Mutations in a minibinder against an NlpC/P60 domain-containing protein

The target was an NlpC/P60 domain-containing protein from the Terrabacteria group.

Target sequence: MAQNRQADSKTRGAEKGRRLGRGLAATALSSAIVVSGLVAGQTRAAAEPDTVSEAKSELAAIEDQSHKLDAQYTTAQANLDKAEKSLKSAEKDLVSQRAKVASMRKTLSALAANDYQNGNISLSAQMVTSGDAGQFLSRLTTMQNVSDRTKSRFQSFQSEQARLQTLEKQAASDRTTIKASRDSQAVLLKKTKAKEADAKKVLASLTAQEQQKLAREQAAAAQSRANAASQNSRSEVRSDTSASSTSSSSSSSSSSTSASGRAATAIAFAKSKIGGPYVYGGTGPTGYDCSGLMQAAWAAAGVSLPRTSQEQFGAGTSVSTSNLQPGDLVFYYSGPSHVGMYIGGGQIVHAANPSAGIKISSVGEMPITGARHVG

Starting binder sequence: MEELLAELRRLAGQPVDENRDEPQIQFNMIVAALGEDDAEEFSPEQERAFDEAEDIFNAFFDRLFEYRRRAQ

Computed backbone of the complex, before any changes:
């Protein structure tokens, strides 16, 4: 797996004043870090084939778990964004609804005071003022001499007060959701860092020769999956394969009238972001997570995708992974927890991880779960 | 923590629909609660609780995916 462009000097990744919001940056770790004094507490007797095989299995599990954590971060971000939008709407409605209820209370109090001055209501009913205004108004509804007009206005007041209480409950629920989602994201980042540390420990437990054998085995597995993905190429929908695989990049939005034109536009967008950062929960314009890049790329082609890789796996139509077309979304791991865009030639473009950023990788680099045609 | 996990089981066990926010919000509440002590690493009990919450939520995700497959 040689898609790595990590820089050891890029720790914490928060050195730019970017939109991280919490000052957290994905920790960028070198894939080649060797810790010579740190033999894992499991001092295996160097049965070399067994050692590399176990490291390969451990790293695959760590990578799978890391992508699941990243997907959960993205889902928490989606919940956060939805709750923030809902709260903003509820706060706007609360301003007007509070004013409406206050005005209606003032009107009813004036009507009740007028009835009181005319001898319709006992003086002893005028009690504690600020805290008991609602009780005073409630007692008005039990009096048989109150006009139908006053009763009707009280019923409207009760209805609008119930609506105010509903809006206040909604706002409180939205604030709870926002806090839980933000706090969850902080924990998920800590767990992601722990997984990165676990992967470094596994790599550090290997000799240089074992690491090289591991890299060759990972590359061979990636090539095998890529070969299987291109095994049964179909030519039924290749109206312009040479154009879609070459640069027609400058005004791809004007060429998105056909399915191949929309795919070319989405691919050009995603390729224009290569070298850019992976950002947890990122939807652009400068940094993306895996599903955020797919969403933005296809939005540039006029196709709306849902926010998360799991939701994107339900979008469009299912495609055999042996019959991928440029622009198809390719999904990885269970969940699925990762997504990239097929660009032809056995390759995808994706926001890989914080260390690697947005890059081209083999379609077979990770265990394929499925593919979707969305364009 | 046990109460939070029991609530996640209840929400995740309800009939699946297109709105999956409640199980995810409950999962977020569990994860947030596990992080309240600001420790650098989870204790073994915190790790078990996280793993259980993740298993319950992933099982819900599988049901949601199957529901969406039938709806396509």
């Amino acid at each position: 797996m040689a898609q790595n462009r990590q820089a050891d000097s890029k720790t914490r990744g928060a050195e730019k004043g970017r939109r991280l919001g919490r000052g957290l940056a994905a920790t960028a770790l070198s894939s080649a870090i060797v810790v010579s004094g740190l033999v894992a507490g499991q001092t295996r007797a160097a049965a070399e084939p067994d050692t590399v095989s176990e490291a390969k299995s451990e790293l695959a599990a760590i990578e799978d778990q890391s992508h699941k954590l990243d997907a959960q971060y993205t889902t928490a971000q989606a919940n956060l964004d939805k709750a923030e939008k809902s709260l903003k709407s509820a706060e706007k409605d609360l301003v007007s609804q509070r004013a409406k209820v206050a005005s209606m209370r003032k009107t009813l109090s004036a009507l009740a005071a007028n009835d009181y001055q005319n001898g319709n209501i006992s003086l002893s009913a005028q009690m504690v003022t600020s805290g008991d205004a609602g009780q005073f108004l409630s007692r008005l509804t039990t009096m048989q001499n109150v006009s139908d007009r006053t009763k009707s206005r009280f019923q409207s007041f009760q209805s609008e007060q119930a609506r105010l209480q509903t809006l206040e409950k909604q706002a409180a629920s939205d604030r709870t959701t926002i806090k839980a989602s933000r706090d969850s994201q902080a924990v998920l980042l800590k767990k992601t860092k722990a997984k990165e540390a676990d992967a470094k420990k596994v790599l550090a437990s290997l000799t240089a020769q074992e690491q090289q054998k591991l890299a060759r085995e990972q590359a061979a597995a990636a090539q095998s999956r890529a070969n299987a993905a291109s095994q049964n190429s179909r030519s039924e929908v290749r109206s312009d394969t040479s154009a879609s695989s070459t640069s027609s990049s400058s005004s791809s939005s004007s060429s998105s009238t056909s399915a191949s034109g929309r795919a070319a536009t989405a691919i050009a967008f995603a390729k224009s972001k290569i070298g850019g950062p992976y950002v947890y929960g990122g939807t652009g314009p400068t940094g993306y997570d895996c599903s955020g890049l797919m969403q933005a790329a296809w939005a540039a082609a006029g196709v709306s995708l849902p926010r998360t890789s799991q939701e994107q796996f339900g979008a469009g139509t299912s495609v055999s992974t042996s019959n991928l077309q440029p622009g198809d979304l390719v999904f990885y791991y269970s969940g699925p927890s990762h997504v990239g865009m097929y660009i032809g030639g056995g390759q995808i473009v994706h926001a890989a991880n914080p260390s690697a950023g947005i890059k081209i990788s083999s379609v077979g680099e990770m265990p394929i779960t499925g593919a979707r045609h969305v364009g | 923590m046990e109460e939070l996990l029991a609530e996640l089981r209840r929400l995740a066990g309800q009939p699946v629909d297109e709105n999956r926010d409640e199980p995810q919000i409950q999962f977020n509440m569990i994860v947030a609660a596990l992080g309240e002590d600001d420790a650098e690493e989870f204790s073994p009990e915190q790790e078990r609780a996280f793993d259980e919450a993740e298993d319950i939520f992933n099982a819900f995700f599988d049901r949601l995916f199957e529901y969406r497959r039938r709806a396509q």

All structures and outcomes were computed rather than measured, and real binding may differ.

1. The binder mutations Glu40Asp/Phe57Trp were computed to be unfavorable. Loop residue Glu40 had only grazed target Lys190, and Phe57 in helix 3 had no consistent partner. The candidate could not be placed reliably on the target, so neither the shorter acid nor the larger ring could be singled out. The starting design remained the parent sequence.

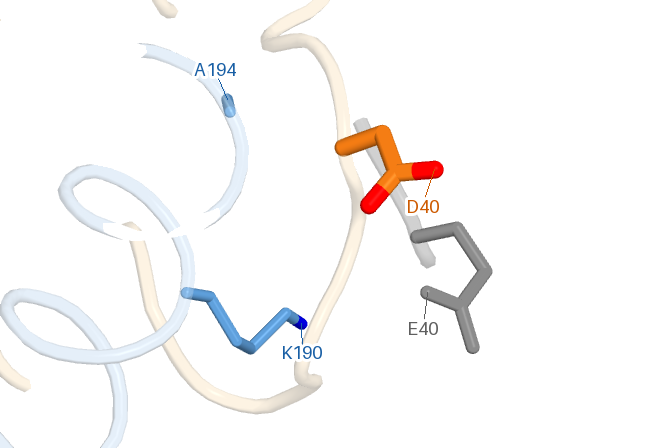
Glu40Asp overlaid on the parent's pose, with the old side chain gray, the new one orange, and target Lys190 and Ala194 blue. In every panel, a dashed line is a polar contact in that particular model; a bond that most other predictions lack is treated as absent in the text.

2. With Ala39Pro, predicted binding was weaker. The backbone of loop residue Ala39 had hydrogen-bonded to target Lys190, whereas the candidate had no dependable binding position and was dropped. Proline restricts backbone geometry and may have distorted the loop that presented this bond.

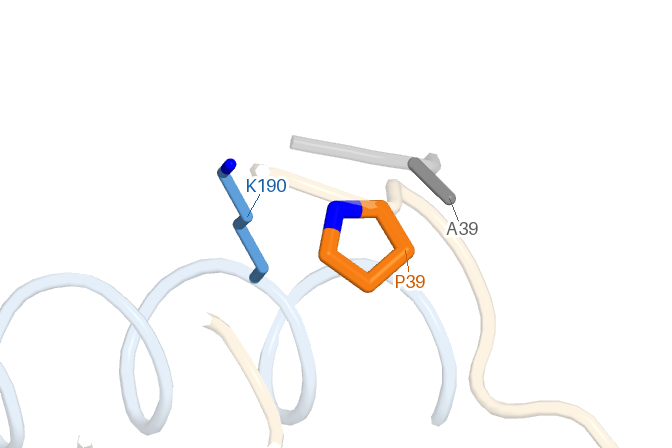
Ala39Pro beside target Lys190.

3. Gln14Asn/Arg20Val/Phe65Tyr was expected to enhance affinity and became the parent sequence. Loop position 14 made no lasting contact before or after. In helix 2, Val20 gave up the arginine's salt bridge to target Glu311, while in helix 3, Tyr65 preserved aromatic packing against target Phe313. Binder Asn28 also exchanged target Ala180 for Ala76. The salt bridge thus appeared dispensable, although no single mutation could be credited with the gain.

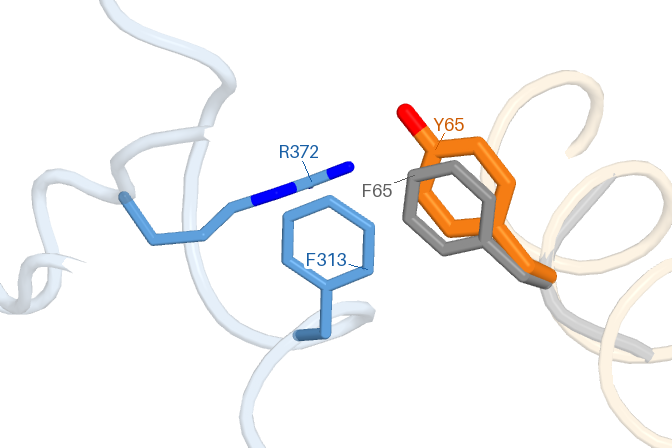
Phe65Tyr near target Phe313 and Arg372, with the old binder overlaid on the new pose.

4. Computed binding went up with Asn58Phe, which was carried forward. The asparagine in helix 3 had not engaged the target steadily, but the phenylalanine lay against target Lys68, Gln72 and Gly335. Binder Glu54 also gained packing against that lysine. Lysine and glutamine carry hydrocarbon segments beneath their polar tips, and covering these probably accounted for the benefit.

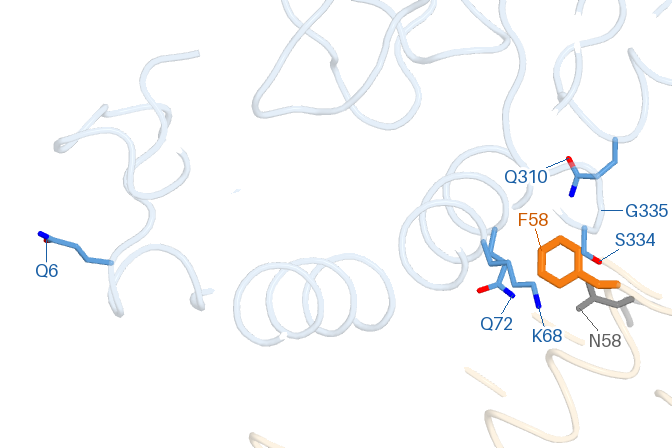
Asn58Phe among target Gln6, Lys68, Gln72, Gln310, Ser334 and Gly335.

5. Phe50Gln was expected to reduce affinity and was not kept. In helix 3, Phe50 had nestled against target Leu69, Leu188 and Lys191. Glutamine still touched the lysine and hydrogen-bonded to it and to target Gln72, but lost both leucines. Elsewhere, binder Phe57 and Phe61 reached target Gln310 and Glu311, respectively, while binder Glu54 lost its packing against target Lys68. The new contacts apparently could not make up for uncovering a hydrophobic patch.

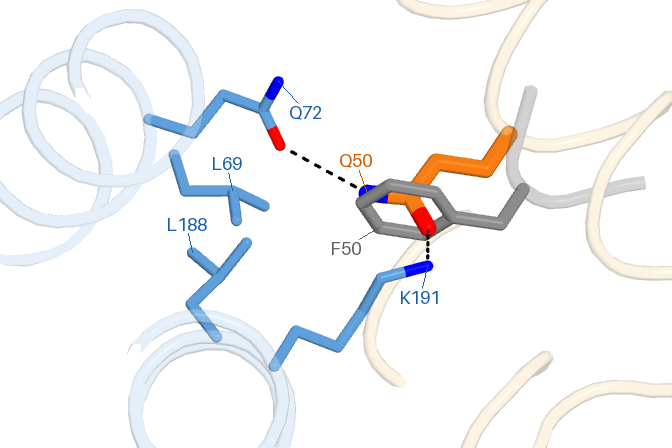
Phe50Gln with target Leu69, Gln72, Leu188 and Lys191.

6. Predicted binding was far weaker for Phe42His/Glu54Gln, and the parent sequence stood. Loop residue Phe42 had rested on target Val187 and Lys191. Glu54 in helix 3 had hydrogen-bonded to target Gln65 and Gln72 and leaned against Lys68. No reliable complex emerged for the candidate, and the more polar ring, the lost charge or both could have been responsible.

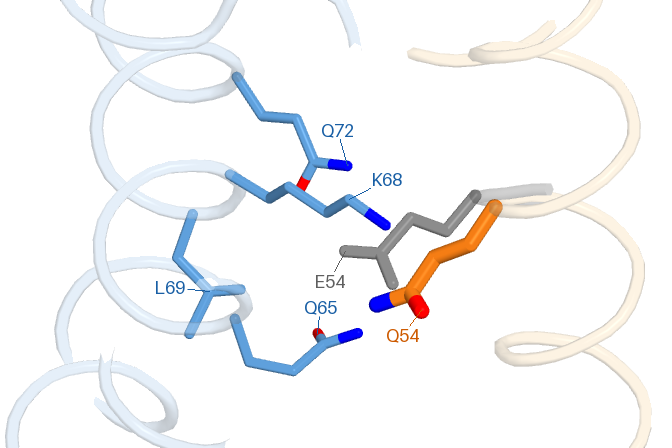
Glu54Gln overlaid on the parent's pose, near target Gln65, Lys68, Leu69 and Gln72.

7. Gln24His/Ile25His, in helix 2, was computed to be strongly unfavorable and was discarded. Gln24 had touched target Thr75 and hydrogen-bonded to Asn79, while Ile25 had packed against target Asn79 and Thr177. The candidate's placement was uncertain. Rigid, polar rings may have been poor substitutes for a flexible amide and a branched hydrocarbon, but the two effects could not be separated.

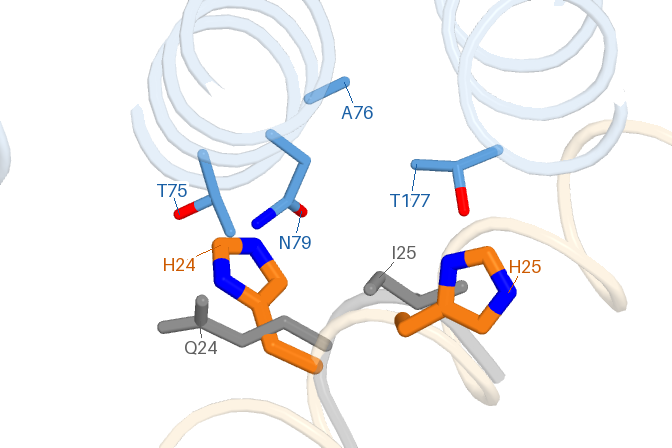
Gln24His/Ile25His overlaid on the parent's pose, near target Thr75, Ala76, Asn79 and Thr177.

8. Computed binding went down sharply with Glu40Ser/Glu54Lys, which was also set aside. The mutations removed one acid near target Lys190 and another that had bonded to target Gln65 and Gln72, and no clear binding arrangement remained. Binder Lys54 might have repelled target Lys68, although the loop mutation could also have contributed.

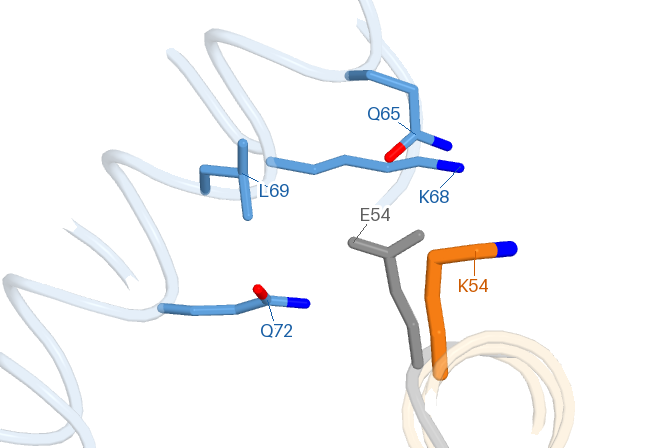
Glu54Lys overlaid on the parent's pose, near target Gln65, Lys68, Leu69 and Gln72.

9. Glu40Lys alone was expected to reduce affinity greatly, so the parent sequence was retained. Glu40 had only brushed target Lys190, yet the candidate could not be positioned with confidence. So slight a contact did not explain the size of the loss. Charges act at a distance, however, and repulsion between the two lysines was a possible cause.

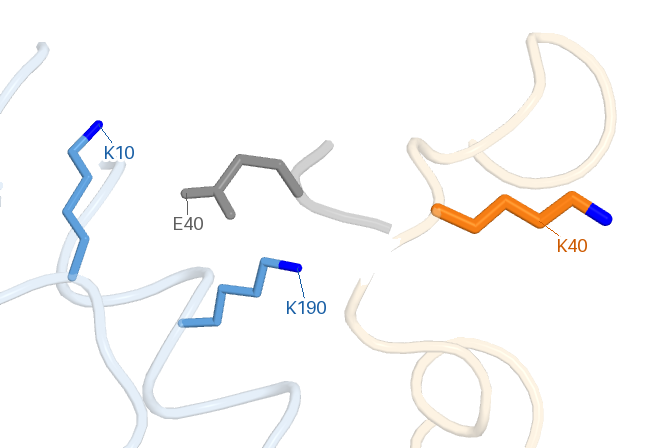
Glu40Lys overlaid on the parent's pose, near target Lys10 and Lys190.

10. Phe61Tyr was computed to be favorable and entered the parent sequence. Both rings at this helix 3 position lay against target Gln310, and binder Asn28 lost a hydrogen bond to target Asn79. The added hydroxyl may have suited the polar surroundings, but the contacts offered no clear explanation.

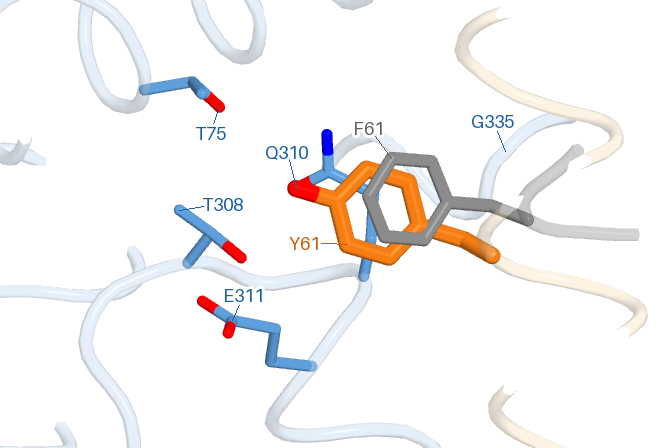
Phe61Tyr among target Thr75, Thr308, Gln310, Glu311 and Gly335.

11. Predicted binding was stronger with Pro23Leu/Asn28Leu, and both helix 2 mutations were kept. Position 23 had no regular target partner in either form. Asn28 had contacted target Ala76, Ser181 and Ser184, hydrogen-bonding to the last, whereas Leu28 packed against target Ala76, Asn79 and Ser184. Binder Gln24 gained a hydrogen bond to target Asn79, and binder Phe58 and Tyr61 reached target Ala71 and Gly335, respectively. Binder Asp21 and Phe57 lost their respective packing against target Lys82 and Gln72. Removing proline may have steadied the helix, and Leu28 may have been easier to bury than an amide, but neither mutation was tested alone.

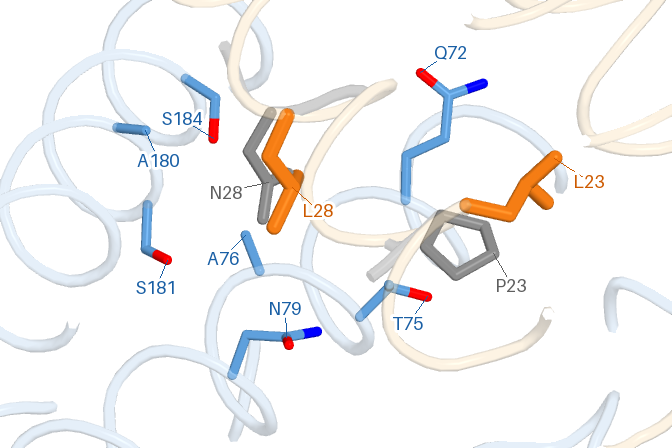
Pro23Leu/Asn28Leu with target Gln72, Thr75, Ala76, Asn79, Ala180, Ser181 and Ser184.

12. Glu54Gln by itself left computed binding about the same and was not adopted. Like glutamate, glutamine packed against target Lys68 and hydrogen-bonded to Gln72, and it added a bond to target Gln65. Binder Phe57 regained target Gln72, while binder Val31 lost target Leu188. The negative charge therefore seemed unnecessary. This pointed to Phe42His as the likelier cause of the loss in candidate 6, although the parent sequence had since changed.

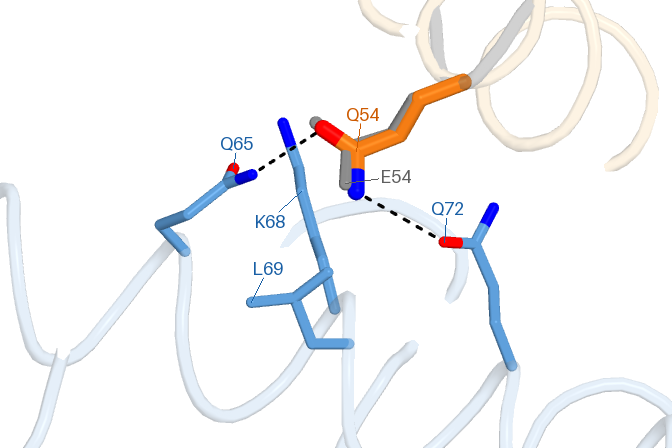
Glu54Gln with target Gln65, Lys68, Leu69 and Gln72.

13. Phe58Tyr was predicted to be roughly neutral, and phenylalanine stayed. Tyrosine maintained the packing against target Lys68, Gln72 and Gly335 and hydrogen-bonded to the lysine's backbone, but no longer touched target Ala71. The shared aromatic ring apparently supplied most of the benefit at this position.

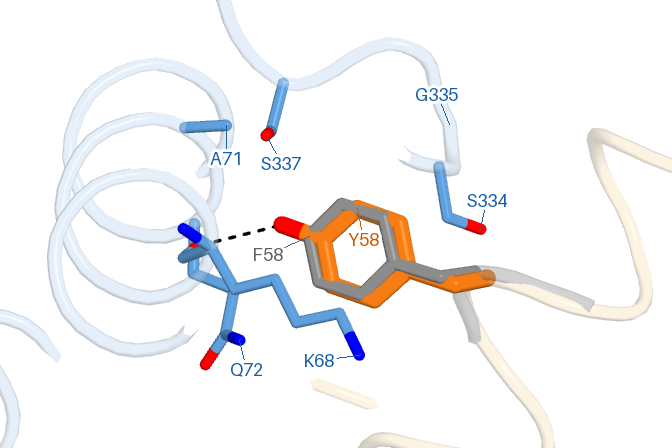
Phe58Tyr among target Lys68, Ala71, Gln72, Ser334, Gly335 and Ser337.

Candidate 11 was the best design overall. It carried Gln14Asn/Arg20Val/Pro23Leu/Asn28Leu/Asn58Phe/Phe61Tyr/Phe65Tyr, its interface was modelled with confidence, and its predicted binding was far stronger than that of the starting design.

Final binder sequence: MEELLAELRRLAGNPVDENVDELQIQFLMIVAALGEDDAEEFSPEQERAFDEAEDIFFAFYDRLYEYRRRAQ

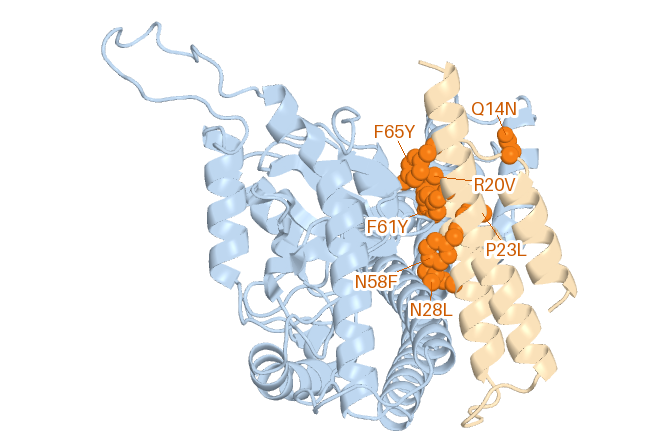
The final complex, with the target pale blue, the binder pale orange, and side chains that differ from the start as orange spheres.

The predictions favored a binder that laid hydrophobic side chains along the target's helices: Phe50 on target Leu69 and Leu188, Phe42 on target Val187 and Lys191, and phenylalanine or tyrosine at position 58 on target Lys68 and Gln72. Tyrosine was preferred at binder position 61, beside target Gln310. Binder Leu28 and Tyr65 covered target Ala76 and Phe313, respectively, although each arrived with other mutations.

Polar contacts surrounded this packing. Binder Asp21 and Glu47 formed salt bridges with target Lys82 and Lys191, binder Gln24 bonded to target Asn79, and either glutamate or glutamine at position 54 bonded to target Gln72. The predictions argued against proline at binder position 39, lysine at 40 and trading the ring at 50 for a polar amide. With less certainty, because they were tested only in pairs, histidine at 24, 25 or 42, lysine at 54 and tryptophan at 57 were also disfavored.